A nanobody against CasB from Bifidobacterium

The surface this nanobody covers on the CRISPR-associated protein CasB, from Bifidobacterium, includes a tyrosine-bearing loop and the end of a nearby helix rich in polar and charged side chains. All structures and outcomes here are computed by a structural model, and so are plausible but untested.

Target sequence: MANSYLAWARPRFARLQDGYLNGTYTRADLANLRNSFKKPCGSDPKASKWSLNGMDYRGYAKPTRMEQASWYAFGLYAYHQQGNQYKPMYKEGERFNKALRILADTGEDVDELYRKLLNTHNMQEAAPFCLRIIRLLNEHDIPLDHALLALDLARLNKPDSANMVRRDWSRLLD

Starting nanobody: DVQLVESGGGLVQPGGSLRLSCAASESLSRIPKVAWYRQGPGEQRELVAVILSTGSIYYADSVKGRFTISRDNAKNMVYLLMSNLRPEDTAVYYCNRREDLPWGQGTQVTVSS

Backbone model:
């Protein structure tokens, strides 16, 4: 299940990024993804094109945890890459906790922001704080794997795994 | 909060040099990234050069080897040294720390014989 999402999502992040860095033909797609971030999951076909379409879902209990997480993650990527046509911000394998540590090491005053993120109860509460962090990562050119971030976000809505995600995020030294 | 003000533009002959300045209203050491952009007549604004507070630097292919970006945190200045200027470098030059933030007035560079 997690491997299935990564296999589906990673090529899409890479394609979206390549189209922006090497031809600017996904510039409008990135704008659509940003504009849809606060909209209900699945409510904008232009964002769904990247974040949802072709994912294995049946349209029953919409959105699923993974669908909602993917919706946020593609929007977060679009914000992360905004205004940066020289360095890829999507980097396969780069975990969110590593990005958080690198950002803290720059001297940004992130203690309050990280504390708020870690005190959230689900991905919907976490997403706005993730966006604030992504804007800082953008300013410092710090990349991450947004497909892995989507998996983390989905796990925040599973009681059995949510605490493990928060523990991983709080580990600033790895 | 932080304002960036461009200056140093002018008229120069092909092959000449100019140094543009980007003055920050507050401590530059707290600004992680500053970039120069330019917009030629009838063209879209394009990225020219980027400097991070870490010292990392990026250049557009069209200016590599001719332009040098630098920062002086003590003076709250970012500079763009433009050498071997060509007519196609004619543009209004802007500095900004993020593309979605308001743009300044810019500084005109004109390369003409």
């Amino acid at each position: 299940m997690a491997n299935s999402y990564l296999a589906w999502a990673r090529p899409r992040f890479a394609r979206l990024q390549d189209g922006y860095l090497n031809g600017t033909y996904t510039r409008a797609d990135l704008a659509n993804l940003r504009n849809s971030f606060k909209k209900p999951c699945g409510s904008d076909p232009k964002a769904s094109k990247w974040s949802l379409n072709g994912m294995d879902y049946r349209g029953y209990a919409k959105p699923t945890r993974m669908e909602q997480a993917s919706w946020y993650a593609f929007g977060l990527y679009a914000y992360h890459q905004q205004g940066n046509q020289y360095k890829p911000m999507y980097k396969e394998g780069e975990r969110f906790n590593k990005a958080l540590r690198i950002l803290a090491d720059t001297g940004e005053d992130v203690d309050e922001l990280y504390r708020k993120l870690l005190n959230t109860h689900n991905m919907q509460e976490a997403a706005p704080f993730c966006l604030r962090i992504i804007r800082l990562l953008n300013e410092h050119d710090i990349p991450l794997d947004h497909a892995l971030l989507a998996l983390d976000l989905a796990r925040l809505n599973k009681p059995d795994s949510a605490n493990m995600v928060r523990r991983d995020w709080s580990r600033l030294l790895d | 909060d932080v304002q960036l003000v461009e200056s140093g533009g002018g008229l120069v002959q092909p092959g000449g040099s100019l140094r543009l300045s980007c003055a920050a209203s507050e401590s530059l050491s707290r600004i992680p990234k500053v970039a120069w952009y330019r917009q030629g007549p009838g063209e879209q604004r394009e990225l020219v050069a980027v400097i991070l507070s870490t010292g990392s630097i990026y250049y557009a292919d069209s200016v590599k080897g001719r332009f040098t970006i630098s920062r002086d945190n003590a003076k709250n200045m970012v500079y763009l040294l433009m050498s071997n200027l060509r007519p196609e470098d004619t543009a209004v030059y802007y500095c900004n720390r993020r593309e979605d933030l308001p743009w300044g007035q810019g500084t005109q560079v004109t390369v003409s014989s």

Numbering runs sequentially along each chain and follows no antibody scheme. At the start, the binder's L47, V50 and Y58 gather around target Y86. Binder K33 links loop and helix, hydrogen-bonding to the target's Y86 and N138 backbone and forming a salt bridge with its D141. Each variant is made from, and compared with, the incumbent, the best design so far. All changes are in the binder.

1. P32E/L52F/Y58P/R98K alters all three binding loops (CDRs). P32 touches target E139 and H140, L52 target D141, and Y58 target Y86, while R98 pairs with target E139. The calculation disfavors the variant and cannot place it reliably. A new carboxylate beside E139, or the loss of the ring against Y86, could be responsible.

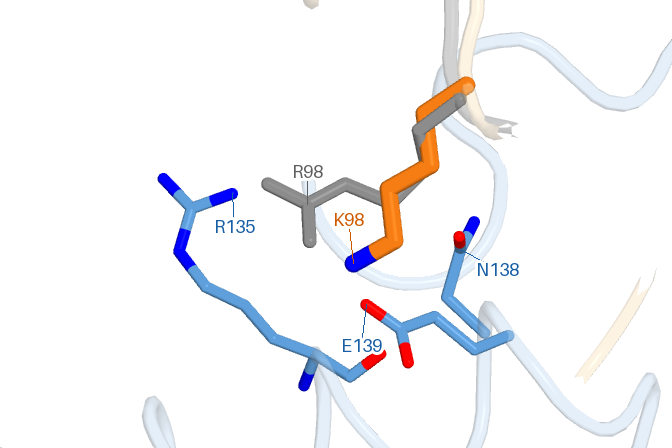
R98K is overlaid on the earlier pose near target R135, N138 and E139, with the old side chain gray, the new one orange and target residues blue. Only one of the repeated predictions is pictured each time, with dashes for its possible hydrogen bonds; only those that persist from model to model count as bonds in the text.

2. V50Y/Y58M/E99S/D100Q replaces V50 and Y58 beside target Y86, E99 against target G83, and D100, which forms a salt bridge with target R135. The modelled interaction gets weaker. No clear arrangement emerges, perhaps because glutamine lacks the charge for that bridge or because tyrosine crowds Y86.

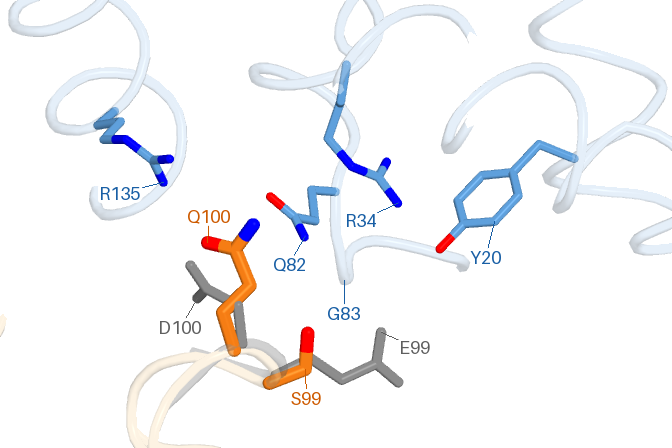
D100Q and E99S are superimposed on the earlier pose near target Q82, G83 and R135.

3. D100F changes only the aspartate paired with target R135. It is predicted to diminish binding, and the binder's position becomes uncertain. Phenylalanine cannot form a salt bridge, which suggests that the charge pair helps hold the starting arrangement.

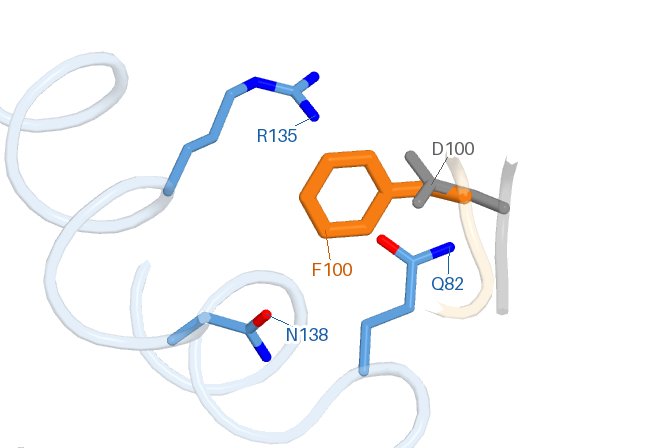
D100F is shown with target Q82, R135 and N138.

4. E99Q neutralizes the CDR3 glutamate lying against target G83. The modelled interaction is about the same, and the incumbent stays. Q99 touches target Q82 and G83, while binder L52 loses contact with target D141. The charge at 99 seems to matter little here.

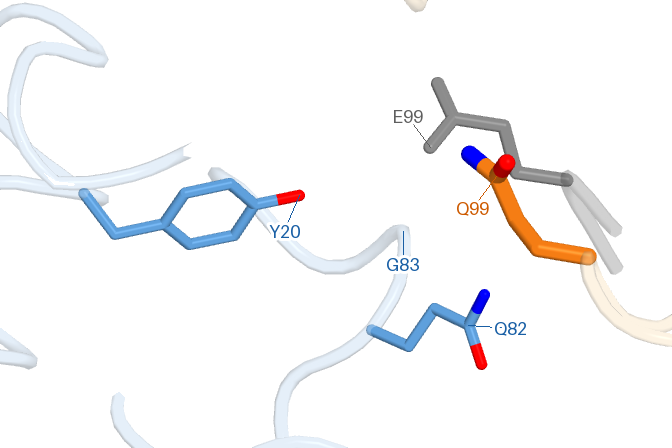
E99Q is shown with target Y20, Q82 and G83.

5. E99D shortens the same neighbor of target G83 but keeps its charge. The calculation has no real preference, so the change is set aside. D99 only grazes G83, implying that this contact contributes little.

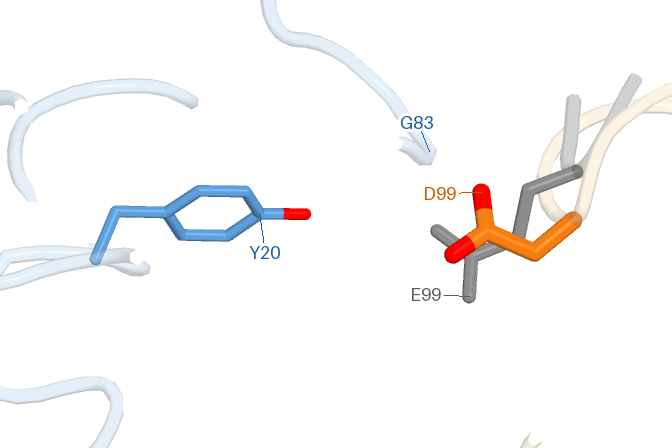
E99D appears beside target Y20 and G83.

6. Y58H puts a smaller ring where a CDR2 tyrosine rests on target Y86. The calculation favors this variant, which becomes the incumbent. H58 still rests on Y86, so the contacts do not explain the gain.

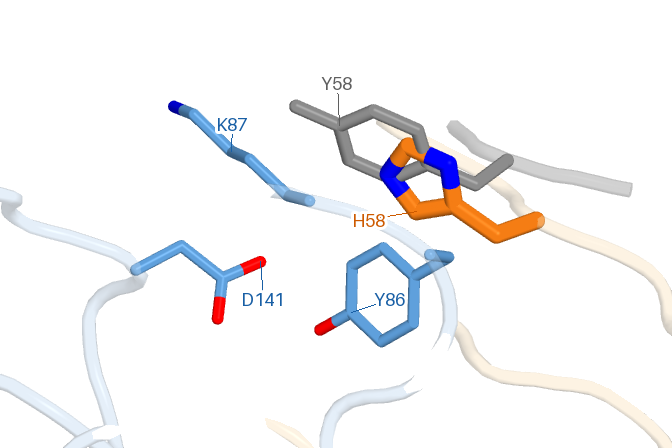
Y58H is drawn with target Y86, K87 and D141.

7. L52I/S53R/R98W/E99N alters CDR2 and CDR3. L52 touches target D141, S53 has no steady partner, R98 pairs with target E139 close to the like-charged R135, and E99 lies along target Q82 and G83. The modelled interaction gets much stronger, and all four changes are carried forward. The binder shifts: W98 lies across target G83, N84 and Y86 and hydrogen-bonds to target N138, while N99 hydrogen-bonds to the target's N138 and Q82 backbone. I52 meets target H140 and D141, R53 forms a salt bridge with target E108, and the unchanged T54 reaches target T106. The CDR3 salt bridges from R97, R98 and D100 disappear. Tryptophan's broad ring and asparagine's amide plausibly suit this uncharged, polar patch, although no single change can be credited.

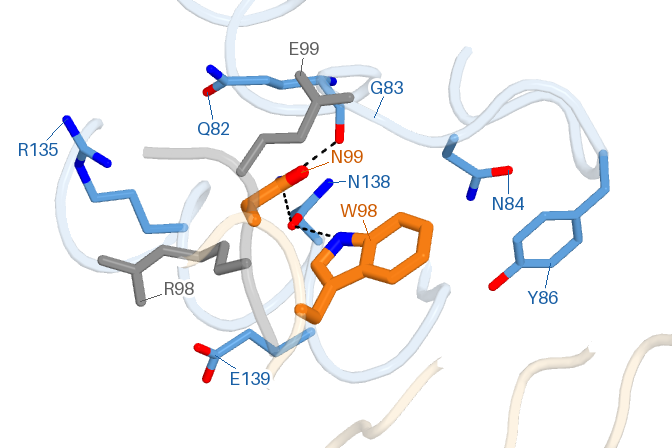
R98W and E99N are shown among target Q82, G83, N84, Y86, R135, N138 and E139.

8. I52V/R53S/H58N/N99H replaces the partners of target H140 and D141 (I52), E108 (R53), Y86 (H58), and Q82 and N138 (N99). By the model, the variant is far less likely to bind. It finds no settled position, possibly because serine gives up the salt bridge and histidine cannot reproduce the amide's hydrogen bonds.

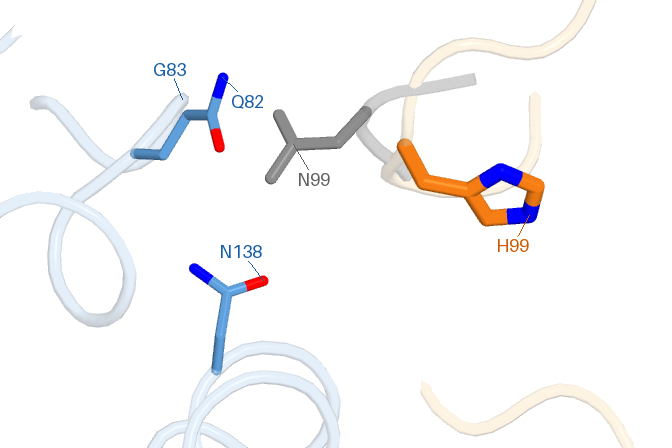
N99H appears with target Q82, G83 and N138.

9. I52L/N99E restores two starting residues, where I52 touches target H140 and D141 and N99 bonds to target Q82 and N138. The pair is predicted to diminish binding greatly, leaving the complex ill defined. Both residues were tolerated earlier, so the shifted interface probably makes new demands. Glutamate, for instance, cannot donate a hydrogen bond to a backbone carbonyl as asparagine can.

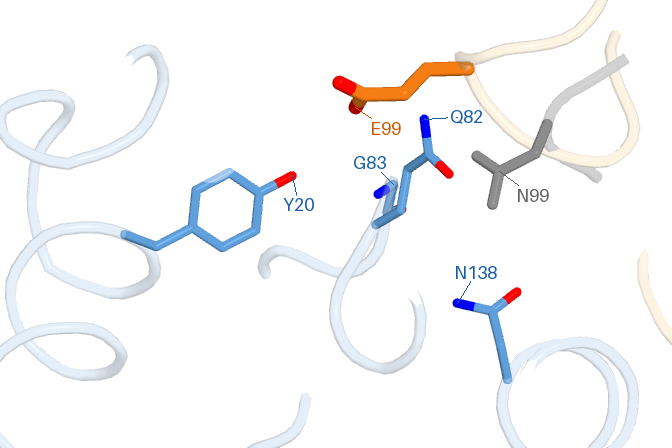
N99E is drawn with target Y20, Q82, G83 and N138.

10. V50I/T54I enlarges V50, next to target Y86, and T54, next to target T106. The calculation strongly disfavors the result and yields no dependable contacts. Crowding at either site, or loss of the threonine hydroxyl, may be the cause.

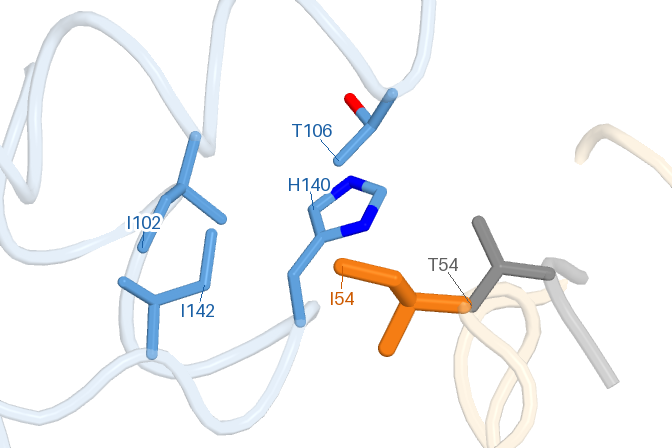
T54I is shown with target I102, T106, H140 and I142.

11. P32A/T54E replaces the CDR1 proline against target E139 and H140 and the threonine against target T106. The pair is predicted to boost binding and joins the incumbent. A32 touches only H140, while E54 keeps the T106 contact and also lies against target H140, hydrogen-bonding to it. A carboxylate is a good partner for a histidine NH, so this bond is a likely contributor, though the alanine may also help.

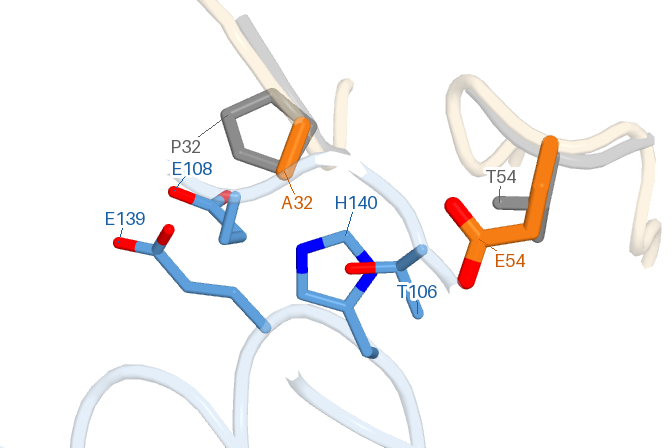
P32A and T54E appear with target T106, E108, E139 and H140.

12. A32Y puts a large ring in place of the methyl group touching target H140. The modelled interaction gets much weaker, with no reliable docking. Since proline and alanine both fit, space at the end of the helix is probably too tight for tyrosine.

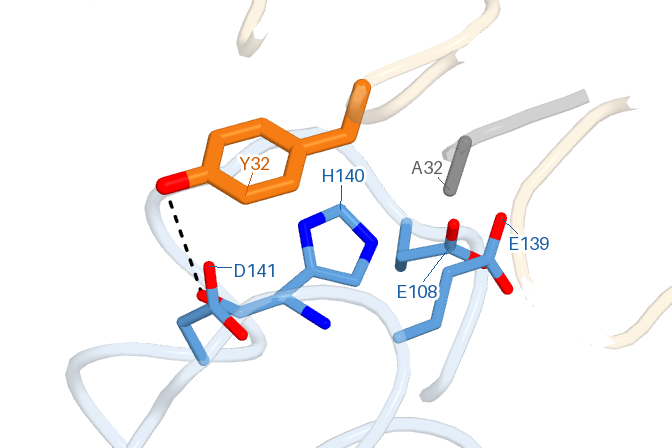
A32Y is drawn with target E108, E139, H140 and D141.

13. R53K/E54D/W98Y/N99S substitutes a chemical relative at each site. R53 pairs with target E108, E54 bonds to target H140, and W98 and N99 engage the target's loop and N138. This variant is far less likely to bind, by the model, and its placement is unresolved. Each replacement is smaller, suggesting that reach and hydrogen-bond geometry matter beyond chemical class.

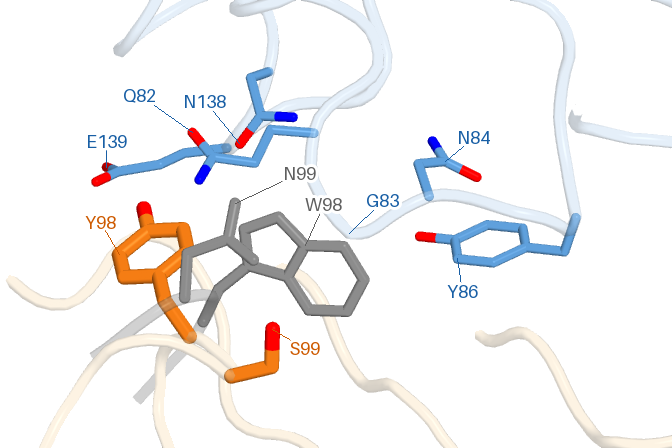
W98Y and N99S are overlaid on the earlier pose near target Q82, G83, N84, Y86 and N138.

14. A32L/R53G enlarges the alanine beside target H140 and removes the side chain paired with target E108. The calculation disfavors it heavily and settles on no arrangement. Excess bulk at 32 would agree with A32Y, but the missing salt bridge could matter as much.

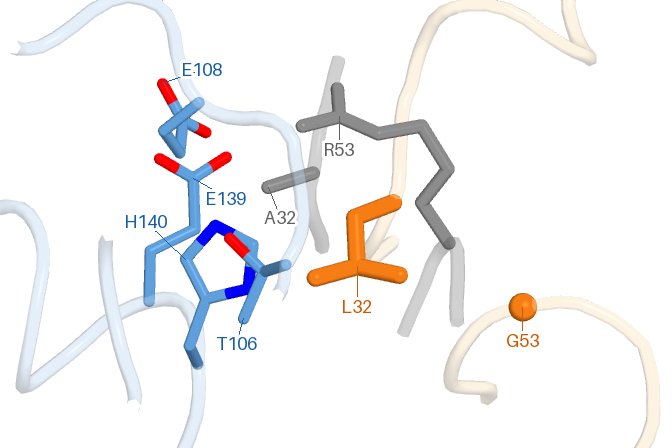
A32L and R53G are shown with target T106, E108, E139 and H140.

15. K33A/V50I/I52A/W98F changes the lysine linking target Y86, N138 and D141, the valine beside target Y86, the isoleucine against target H140 and D141, and the tryptophan covering the loop. The modelled interaction becomes far weaker, and no contacts can be trusted. Alanine and phenylalanine lack the side-chain hydrogen-bond donors of K33 and W98, a likely cost that cannot be separated from the altered packing.

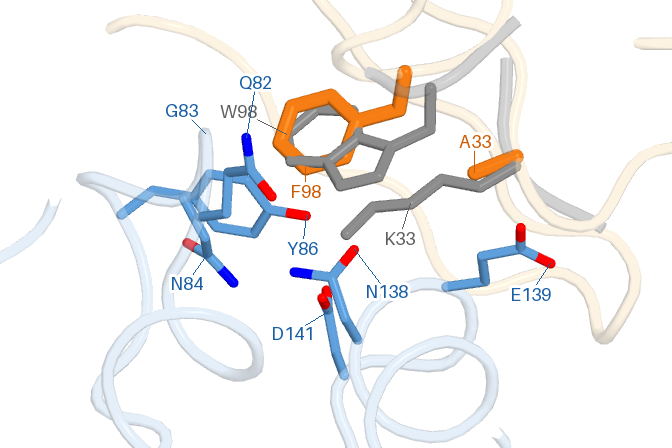
W98F and K33A are superimposed on the earlier pose near target G83, N84, Y86, N138 and D141.

16. R53E reverses the charge of the residue paired with target E108. This alone is predicted to diminish binding sharply, and the binder has no well-defined position. Attraction to E108 presumably turns into repulsion, compounded by the binder's neighboring E54.

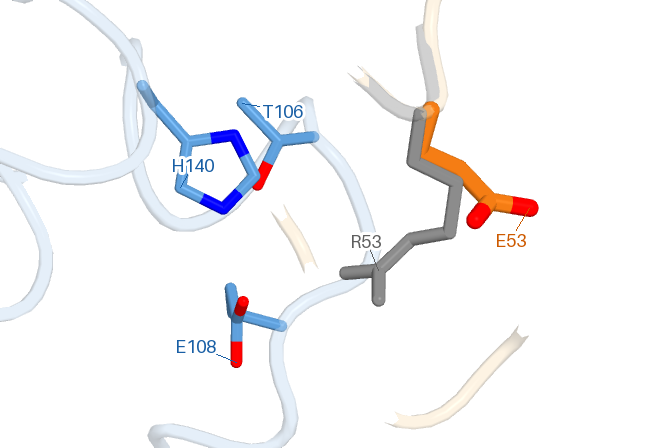
R53E is overlaid on the earlier pose near target T106, E108 and H140.

17. I52Y/E54V replaces the isoleucine against target H140 and D141 and the glutamate that touches target T106 and bonds to H140. The variant is strongly disfavored by the calculation, which leaves its orientation uncertain. Valine cannot keep the hydrogen bond, and tyrosine may be too large for its site.

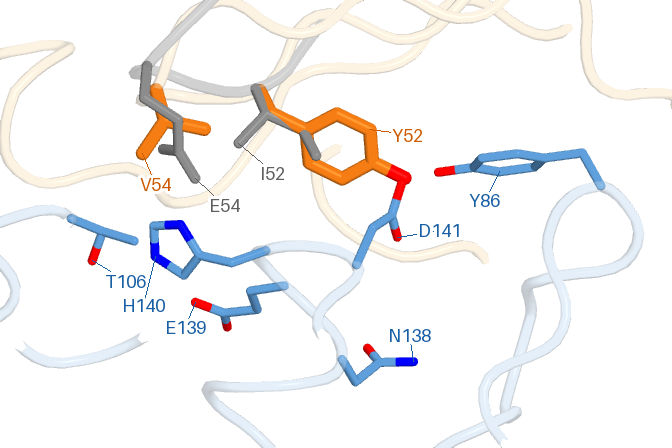
I52Y and E54V are laid onto the earlier pose near target Y86, T106, H140 and D141.

The best design overall is variant 11, which carries P32A/L52I/S53R/T54E/Y58H/R98W/E99N. By the model it is far more likely to bind than the starting nanobody, and its interface is predicted with confidence.

Final sequence: DVQLVESGGGLVQPGGSLRLSCAASESLSRIAKVAWYRQGPGEQRELVAVIIREGSIHYADSVKGRFTISRDNAKNMVYLLMSNLRPEDTAVYYCNRWNDLPWGQGTQVTVSS

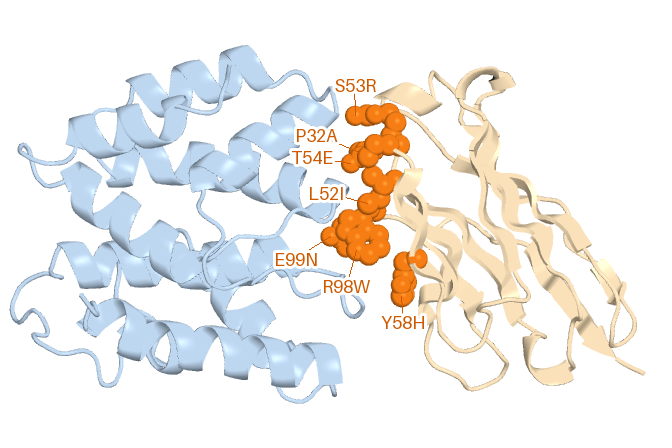
The whole final complex is shown with the target pale blue, the binder pale orange and side chains that differ from the start as orange spheres.

The predictions favor a binder that holds both the target's Q82–Y86 loop and its N138–D141 stretch. In CDR3 they favor a broad aromatic with a hydrogen-bond donor at 98 and a short amide at 99, both bonding to target N138. In CDR2 they favor isoleucine at 52, a long positive side chain at 53 for target E108, and a carboxylate at 54 long enough to reach target H140. Binder K33 ties the two target segments together, while L47, V50 and H58 surround target Y86. Most of these preferences are inferred from grouped changes; only histidine over tyrosine at 58, alanine over tyrosine at 32 and arginine over glutamate at 53 rest on single changes.

The predictions argue against bulk at binder position 32 and negative charge at 53, and more tentatively against larger residues at 50 and 52. Even conservative substitutions at 53, 54, 98 and 99 are disfavored when made together, so side-chain length and shape appear to count on this surface alongside charge.